Student: The target is the bacterial small ribosomal subunit protein uS5: MSAINPSELDLQEETVIKINRTAKVTSRGKRFRFSALVAIGDAKGHIGIGLGKSNEVISAIQKGKDIARRNIVKIPVINGTVPHKIIGKHGASRVIIKPASPGTGIIAGGGVRAVMEQVGIHNVLTKRYGSKNSSNMVFATLNGLLNLKDAVAIANKRGIRIGEVFS

The starting nanobody, numbered sequentially along its chain, is: QVQLQESGGGLVQAGGSLRLSCAASGTDIRILRMGWYRQAPGKEREFVAAIRSGGGANYADSVKGRFTISRDNAKNTVYLQMNSLKPEDTAVYYCAVLVRNIPRNRMPVYWGQGTQVTVSS

Co-folded model of the target and the binder:
């Protein structure tokens, strides 16, 4: 099982989905810690998600980008959409992801939209349930996308043409 | 630690030109999206121009064709060349470090102190 080499991809500029700041009280005063939730992809089926942490916001973003690049996965995007309905879950969050016809656009909020744009899904219907935490929603979306089956594999399994998978 | 220092503002007659500079310290602008915003008295701060790490630029409609954003990575400095200035361009101009964020595609995370540009008629 080989990792995808991010240097072989034409990666887009990363999307910073959420920055969180926390204060940590030490013996020397208040110090801030930052986390940055980052998505990066090539708009051609590759997507990575990373949560970077640092005491400085630019550094947190760069760490998140580095993590996302190391964890890039391939998603079976077809004709600008997903091949079938899937439900992604993470913690108390669920995201329903359904195929959509051209012209529909991305029907998604916040972090879910960021993931879809980075991976190259242009038409999709989504619905969020449970905890609306940005991190959980993004990872629920990614988990759903990771469980998508290739349209060719579905067609072969059912003995039908690829076009009929979407009907 | 990240500091942005704007310079080059001043008073100029309509139709004139100014070049603003934004010197950065505590970070490497080569890997950053940088931008310019402006705020006229009594108005909200508005987007003017941005430049990506790869050099691509985008502009507010009100300044397209008149303003050019550029960078000098060796000097860690971003510029805004402003030509054909109008009284409506009068504002405090701010340099910013930007990150890409949905839905607006831009999120300022650091600001400079600003430099005043006044365009007399």
């Amino acid at each position: 099982m080989s990792a995808i080499n991010p240097s072989e991809l034409d990666l887009q500029e990363e999307t910073v989905i959420k920055i969180n700041r926390t204060a940590k009280v030490t013996s020397r005063g208040k110090r801030f810690r930052f986390s940055a939730l980052v998505a990066i992809g090539d708009a051609k089926g590759h997507i990575g998600i990373g949560l970077g942490k640092s005491n400085e916001v630019i550094s947190a973003i760069q760490k998140g980008k580095d993590i996302a690049r190391r964890n890039i996965v391939k998603i079976p995007v077809i004709n600008g959409t997903v091949p079938h309905k899937i439900i992604g879950k993470h913690g108390a969050s669920r995201v329903i992801i359904k195929p959509a016809s051209p012209g529909t656009g991305i029907i998604a909020g916040g972090g879910v939209r960021a993931v879809m744009e980075q991976v190259g899904i242009h038409n999709v219907l989504t619905k969020r349930y449970g905890s609306k935490n940005s991190s959980n929603m993004v990872f629920a979306t990614l988990n759903g996308l990771l469980n998508l089956k290739d349209a060719v594999a579905i067609a072969n399994k059912r003995g039908i043409r690829i076009g009929e998978v979407f009907s | 630690q990240v500091q942005l220092q704007e310079s080059g503002g001043g008073l100029v007659q309509a139709g004139g030109s100014l070049r603003l500079s934004c010197a950065a310290s505590g970070t490497d602008i080569r890997i950053l999206r940088m931008g310019w915003y402006r705020q006229a008295p009594g108005k909200e701060r508005e987007f003017v121009a941005a430049i990506r790490s790869g050099g691509g630029a985008n502009y507010a409609d009100s300044v397209k064709g008149r303003f050019t954003i550029s960078r000098d990575n060796a000097k860690n400095t971003v510029y805004l060349q402003m030509n054909s200035l109008k009284p409506e361009d009068t504002a405090v101009y701010y340099c910013a470090v930007l990150v890409r964020n949905i839905p607006r595609n831009r999120m300022p995370v650091y600001w400079g102190q600003g430099t005043q540009v006044t365009v007399s008629s």

Tutor: All structures and binding outcomes here are computed, not measured.

Student: Does tyrosine in place of the binder's Arg100 help or harm binding?

Tutor: It is predicted to harm it. In CDR3, Arg100 lies against the target's Glu13, hydrogen-bonds to Thr15, pairs backbones with Val16 and forms a salt bridge with Glu117. The mutant has no reliable placement, perhaps because this acidic patch favors a flexible, positive side chain.

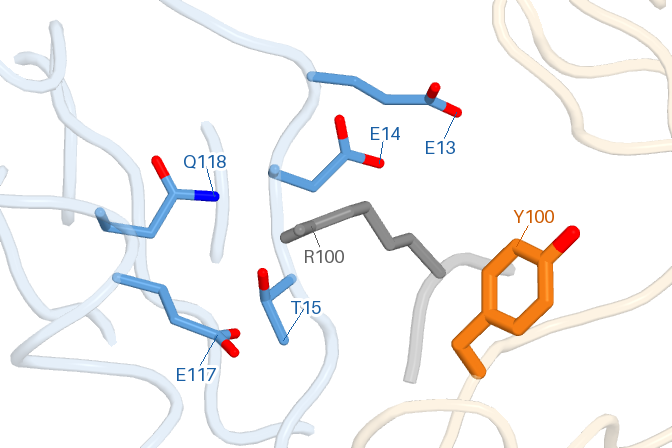
Tyrosine in place of Arg100 near the target's Glu13, Thr15 and Glu117, with the old side chain gray, the new orange and target residues blue. Throughout, dashed lines are the polar contacts of just the one model drawn; only those that persist from model to model count as bonds in the text.

Student: Is the interaction likely to be reinforced by proline in place of Ile102?

Tutor: Yes, the prediction is a large gain, making this the baseline. Proline keeps isoleucine's contact with the target's Thr15 but leaves Ala114, while the binder's Tyr110 gains Glu56. The contacts hardly explain so much; proline may stiffen CDR3 in a useful shape.

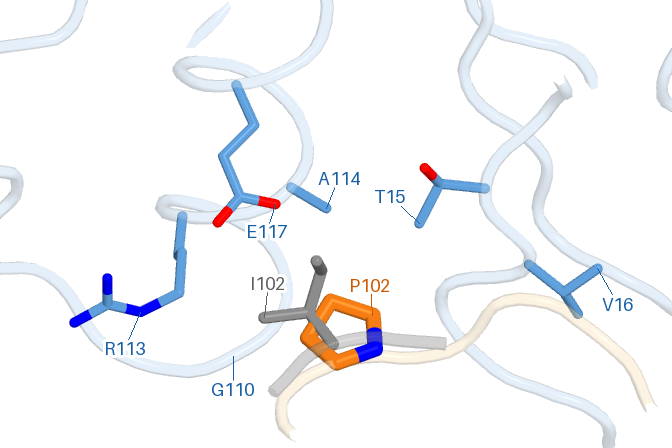
Proline in place of Ile102, near the target's Thr15 and Ala114.

Student: Would glycine in place of Ile31, with lysine in place of Arg52, outcompete the baseline?

Tutor: Yes, it is expected to, and both swaps are kept. The old CDR1 and CDR2 residues only graze the target's Gln62 and Glu13, and their replacements make no lasting contact. Some contacts elsewhere go, but the binder's Val2 and Val97 reach the target's Ile58, and Val109 trades Val57 for Ile19. That repacking may help, though neither swap can be credited alone.

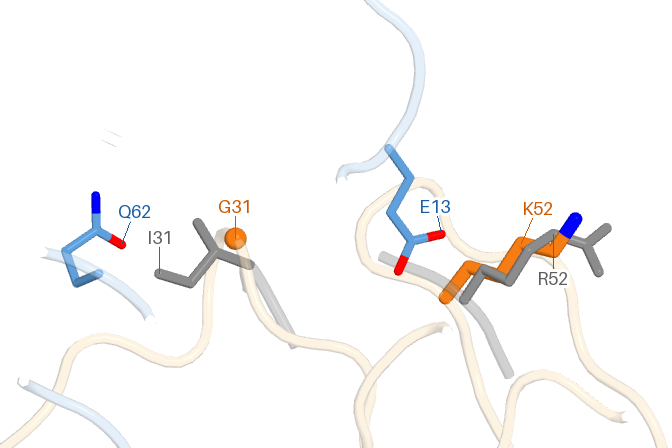
Glycine in place of Ile31 and lysine in place of Arg52, with the target's Gln62 and Glu13.

Student: How does serine in place of Gly54, with isoleucine in place of Ala57, compare?

Tutor: It probably matches the baseline, which stays. Neither CDR2 position engages the target consistently, before or after.

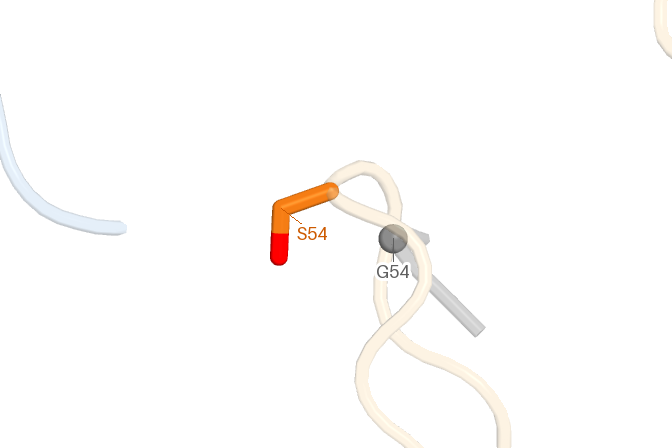
Serine in place of Gly54, with no target residue close enough to draw.

Student: Phenylalanine in place of Leu32: better binder, worse or equivalent?

Tutor: Equivalent, as modelled, so it is not kept. Leucine has no stable contact in the baseline, whereas the ring rests on Ile58 and Ile61 of a target helix, and the binder's Thr27 also reaches Ile58. Those hydrophobic contacts bring no clear gain here.

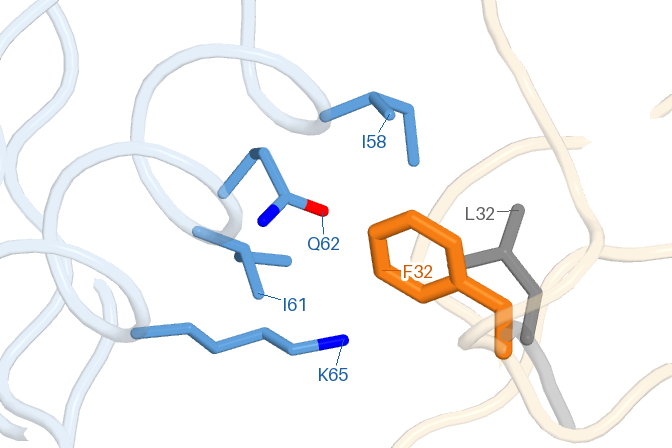
Phenylalanine in place of Leu32, beside the target's Ile58 and Ile61.

Student: Does proline in place of Val99, with serine in place of Arg100, help or harm?

Tutor: Considerable harm is predicted, with no dependable docking. In the baseline, Val99 sits on the target's Val16, and Arg100 pairs with that strand. Proline could distort the pairing and serine lacks arginine's reach, but their effects cannot be separated.

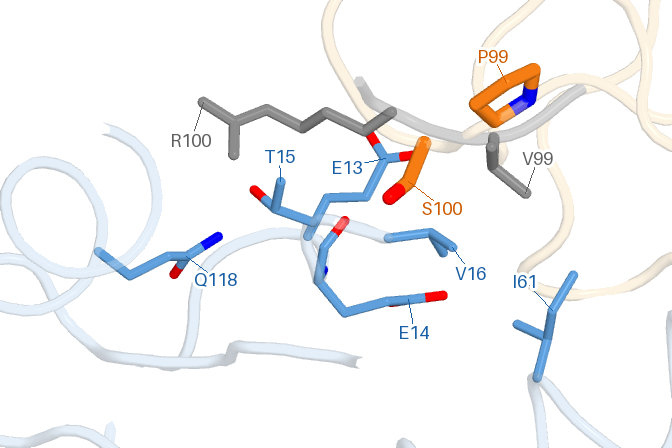
Proline in place of Val99 and serine in place of Arg100, laid onto the earlier pose near the target's Glu13, Thr15 and Val16.

Student: Is threonine in place of Arg100 likely to reinforce the interaction?

Tutor: No, it is expected to undermine it badly. The backbone bond to the target's Val16 survives, but the Glu13 and Thr15 contacts vanish, suggesting that the side chain itself matters. New CDR1 contacts with the target's Ile58 and Lys65 do not compensate.

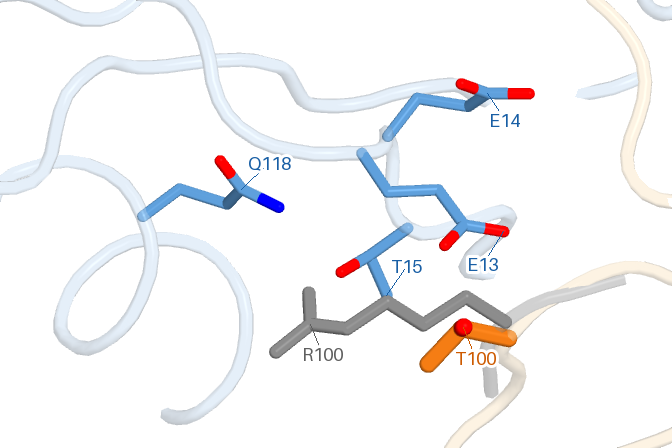
Threonine in place of Arg100, near the target's Glu13 and Thr15.

Student: Would methionine in place of Val99, with aspartate in place of Asn101, outcompete the baseline?

Tutor: No, it is predicted to lose heavily and finds no convincing pose. The baseline's Asn101 hydrogen-bonds to the backbone of the target's Val16 and Ile17. Aspartate's side chain cannot donate such bonds, and methionine may crowd Val16; either could be responsible.

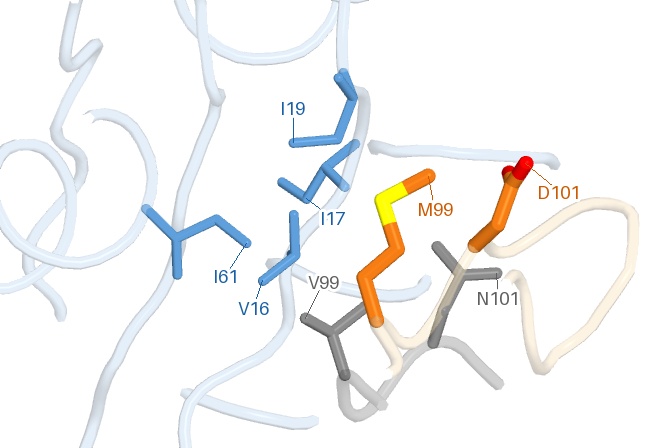
Methionine in place of Val99 and aspartate in place of Asn101, near the target's Val16 and Ile17.

Student: How does asparagine in place of Arg33 compare?

Tutor: It probably matches the baseline, and is not adopted. This CDR1 position's salt bridge to the target's Glu13 becomes a hydrogen bond. The binder's Lys52 takes up a salt bridge with that glutamate, which may offset the loss.

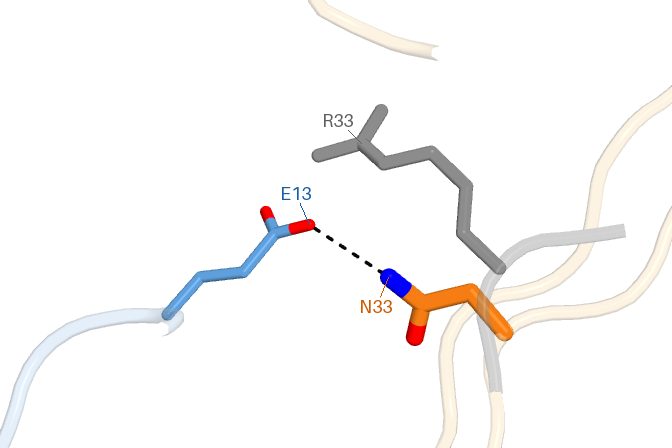
Asparagine in place of Arg33, beside the target's Glu13.

Student: Methionine in place of Val99, with threonine in place of Arg100: better, worse or equivalent?

Tutor: Much worse in the prediction, with no trustworthy placement on the target's strand. Threonine is already costly alone, so this says little about methionine.

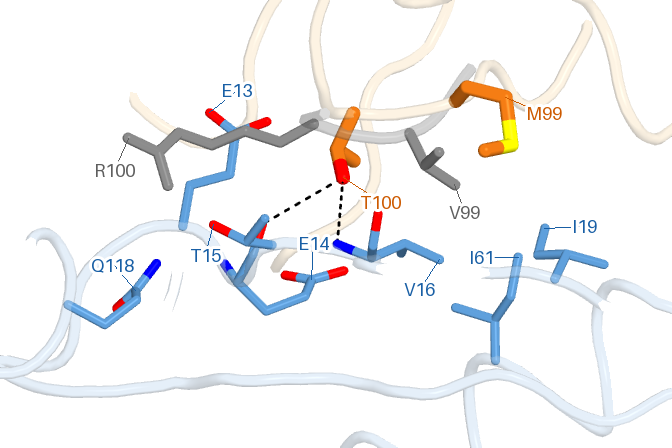
Methionine in place of Val99 and threonine in place of Arg100, near the target's Glu13, Thr15 and Val16.

Student: On the current baseline, does tyrosine in place of Arg100 help or harm?

Tutor: It harms predicted binding greatly. Tyrosine keeps the backbone bond to the target's Val16 and leans on Thr15, but loses the Thr15 hydrogen bond and the Glu13 contact. Bulk apparently cannot substitute for arginine's chemistry.

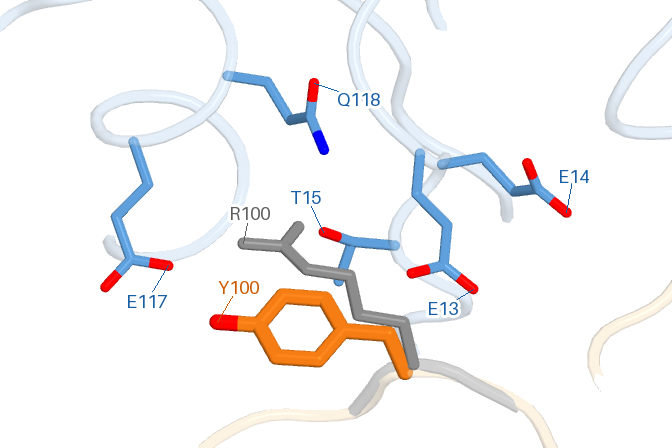
Tyrosine in place of Arg100, near the target's Glu13 and Thr15.

Student: Is the interaction reinforced by phenylalanine in place of Val99, with valine in place of Met107?

Tutor: No, it is likely undermined. Phenylalanine extends from the target's Val16 to Ile19, while position 107 loses its faint touch on Ile19. The binder's Val109 also leaves Ile19, and Asn101 loses its bonds to the strand. The ring may displace its neighbors, though neither swap is isolated.

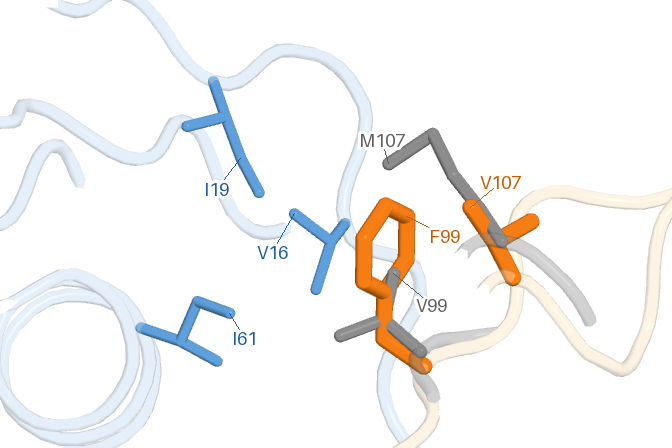
Phenylalanine in place of Val99 and valine in place of Met107, near the target's Val16 and Ile19.

Student: Would asparagine in place of Arg33, with glycine in place of Pro103, outcompete the baseline?

Tutor: Plausibly not; they look evenly matched, so the baseline stands. Asn33 and Lys52 again share the target's Glu13, and position 103 has no firm contact either way. The binder's Asn101 loses its strand bonds while Pro102 gains the target's Ile17 and Gly110, possibly an even trade.

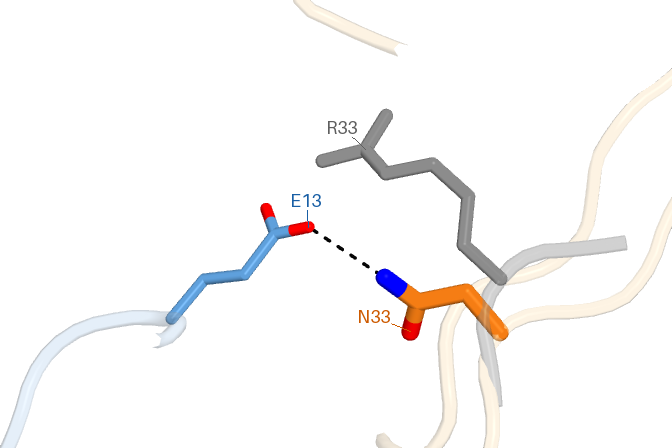
Asparagine in place of Arg33, with the target's Glu13.

Student: How does tyrosine in place of Val109 compare?

Tutor: It is expected to underperform severely. This CDR3 valine nestles against the target's Ile19 and Ile61; tyrosine keeps Ile19 but exchanges Ile61 for Val57. The binder's Val2 loses Ile58 and Asn101 its strand bonds, suggesting that the ring is too large.

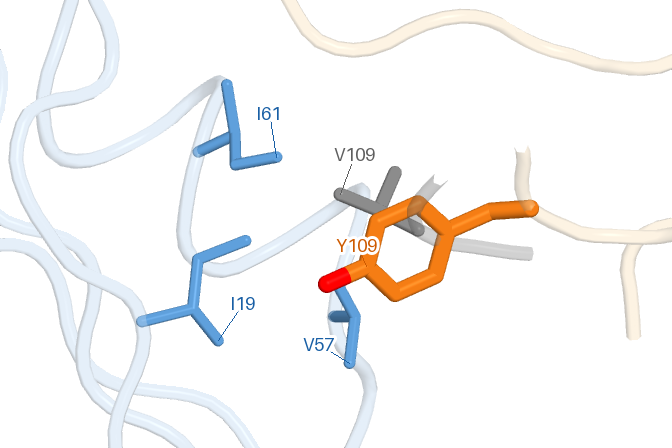
Tyrosine in place of Val109, among the target's Ile19, Val57 and Ile61.

Student: Valine in place of Ile29, with threonine in place of Arg100: better, worse or equivalent?

Tutor: A far worse binder, as computed. Position 29 in CDR1 stays off the interface, while threonine again forfeits the target's Glu13 and Thr15, probably accounting for the drop.

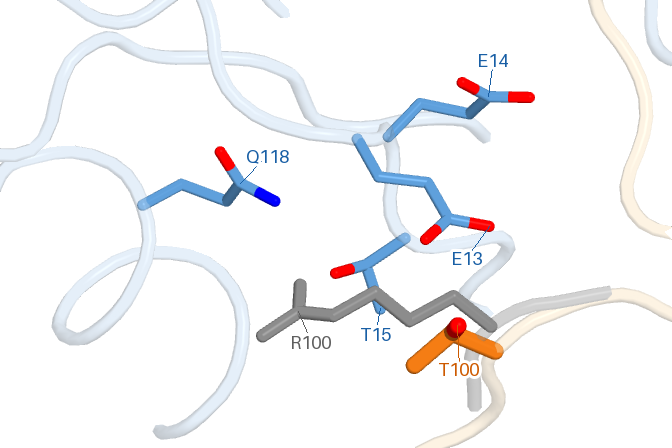
Threonine in place of Arg100, with the target's Glu13 and Thr15.

Student: Does lysine in place of Arg33, with phenylalanine in place of Asn101, help or harm?

Tutor: Neither, really, in the prediction, so the baseline remains. Lysine preserves the salt bridge to the target's Glu13. Phenylalanine trades hydrogen bonds for packing against the target's Val16, Lys18 and Ile19, so asparagine's bonds appear replaceable.

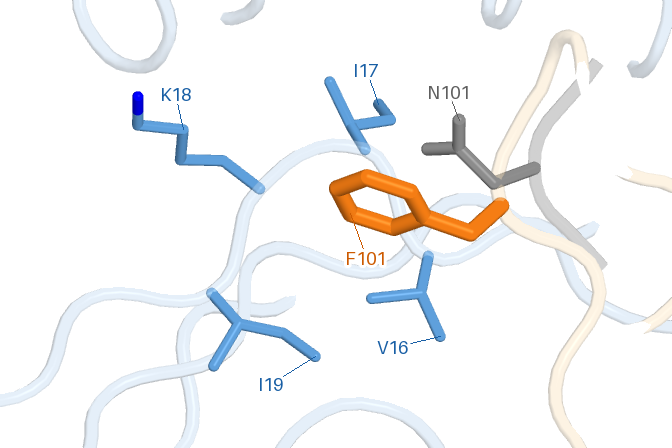
Phenylalanine in place of Asn101, along the target's Val16, Lys18 and Ile19.

Student: Is the interaction reinforced by phenylalanine in place of Leu32, with asparagine in place of Arg33?

Tutor: Yes, it is likely reinforced, and this becomes the baseline. Phe32 covers the target's Ile58 and Ile61, while Asn33 hydrogen-bonds to Glu13 and Lys52 supplies the salt bridge. The binder's Thr27 reaches Ile58, and Gly31's backbone bonds to Lys65. Each swap is neutral alone, so the gain seems to need both.

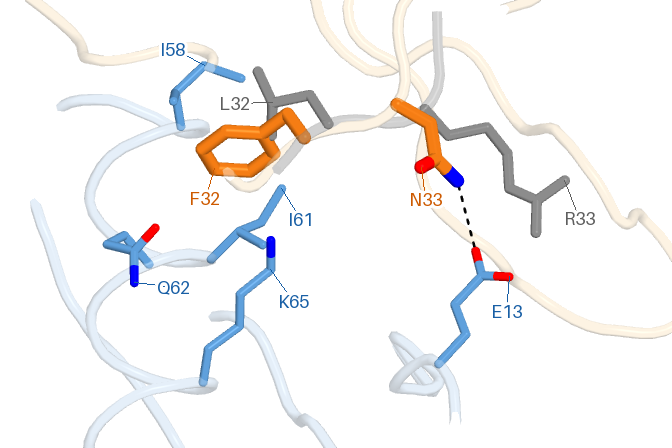
Phenylalanine in place of Leu32 and asparagine in place of Arg33, near the target's Ile58, Ile61 and Glu13.

Student: Would leucine in place of Val109 outcompete this baseline?

Tutor: No, it is predicted to lose by a wide margin. Leucine abandons the target's Ile19 and Ile61 for Val57, and the binder's Val2 and Lys52 lose their bonds to Glu56 and Glu13. As with tyrosine, a larger side chain seems not to fit.

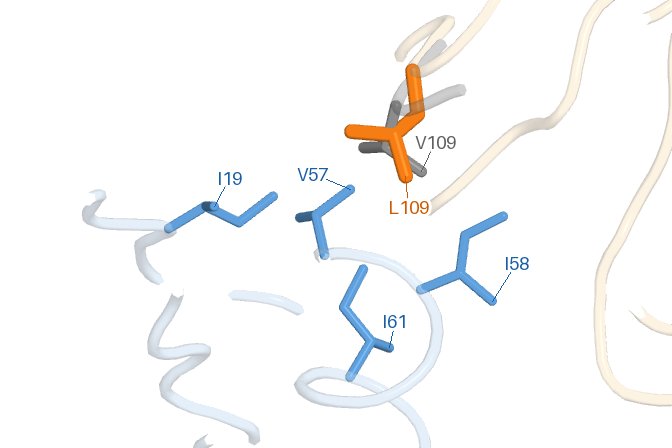
Leucine in place of Val109, among the target's Ile19, Val57 and Ile61.

Student: Which design is best overall?

Tutor: The one with Gly31, Phe32, Asn33, Lys52 and Pro102, confidently posed and predicted to bind far better than the start: QVQLQESGGGLVQAGGSLRLSCAASGTDIRGFNMGWYRQAPGKEREFVAAIKSGGGANYADSVKGRFTISRDNAKNTVYLQMNSLKPEDTAVYYCAVLVRNPPRNRMPVYWGQGTQVTVSS

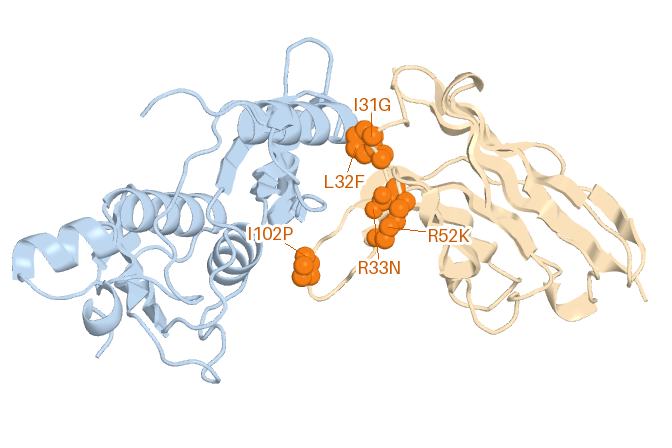
The final complex, with the target pale blue, the binder pale orange and side chains that differ from the start as orange spheres.

Student: What does this target want from a binder?

Tutor: The predictions favor a CDR3 that follows the target's strand from Thr15 to Ile19, with arginine at binder position 100 and proline at 102. Position 101 can offer hydrogen bonds or, apparently, aromatic packing. Valine looks safest at 99, although its replacements all come with other swaps.

On the target's helix, they favor hydrophobic cover for Ile58 and Ile61 from the binder's Val2, Phe32, Val97, Val109 and Tyr110. Phe32 pays off together with Asn33, which shares the target's Glu13 with Lys52.

The predictions argue against replacing Arg100 with a neutral residue, enlarging Val109, or assuming that extra contacts alone will improve predicted binding.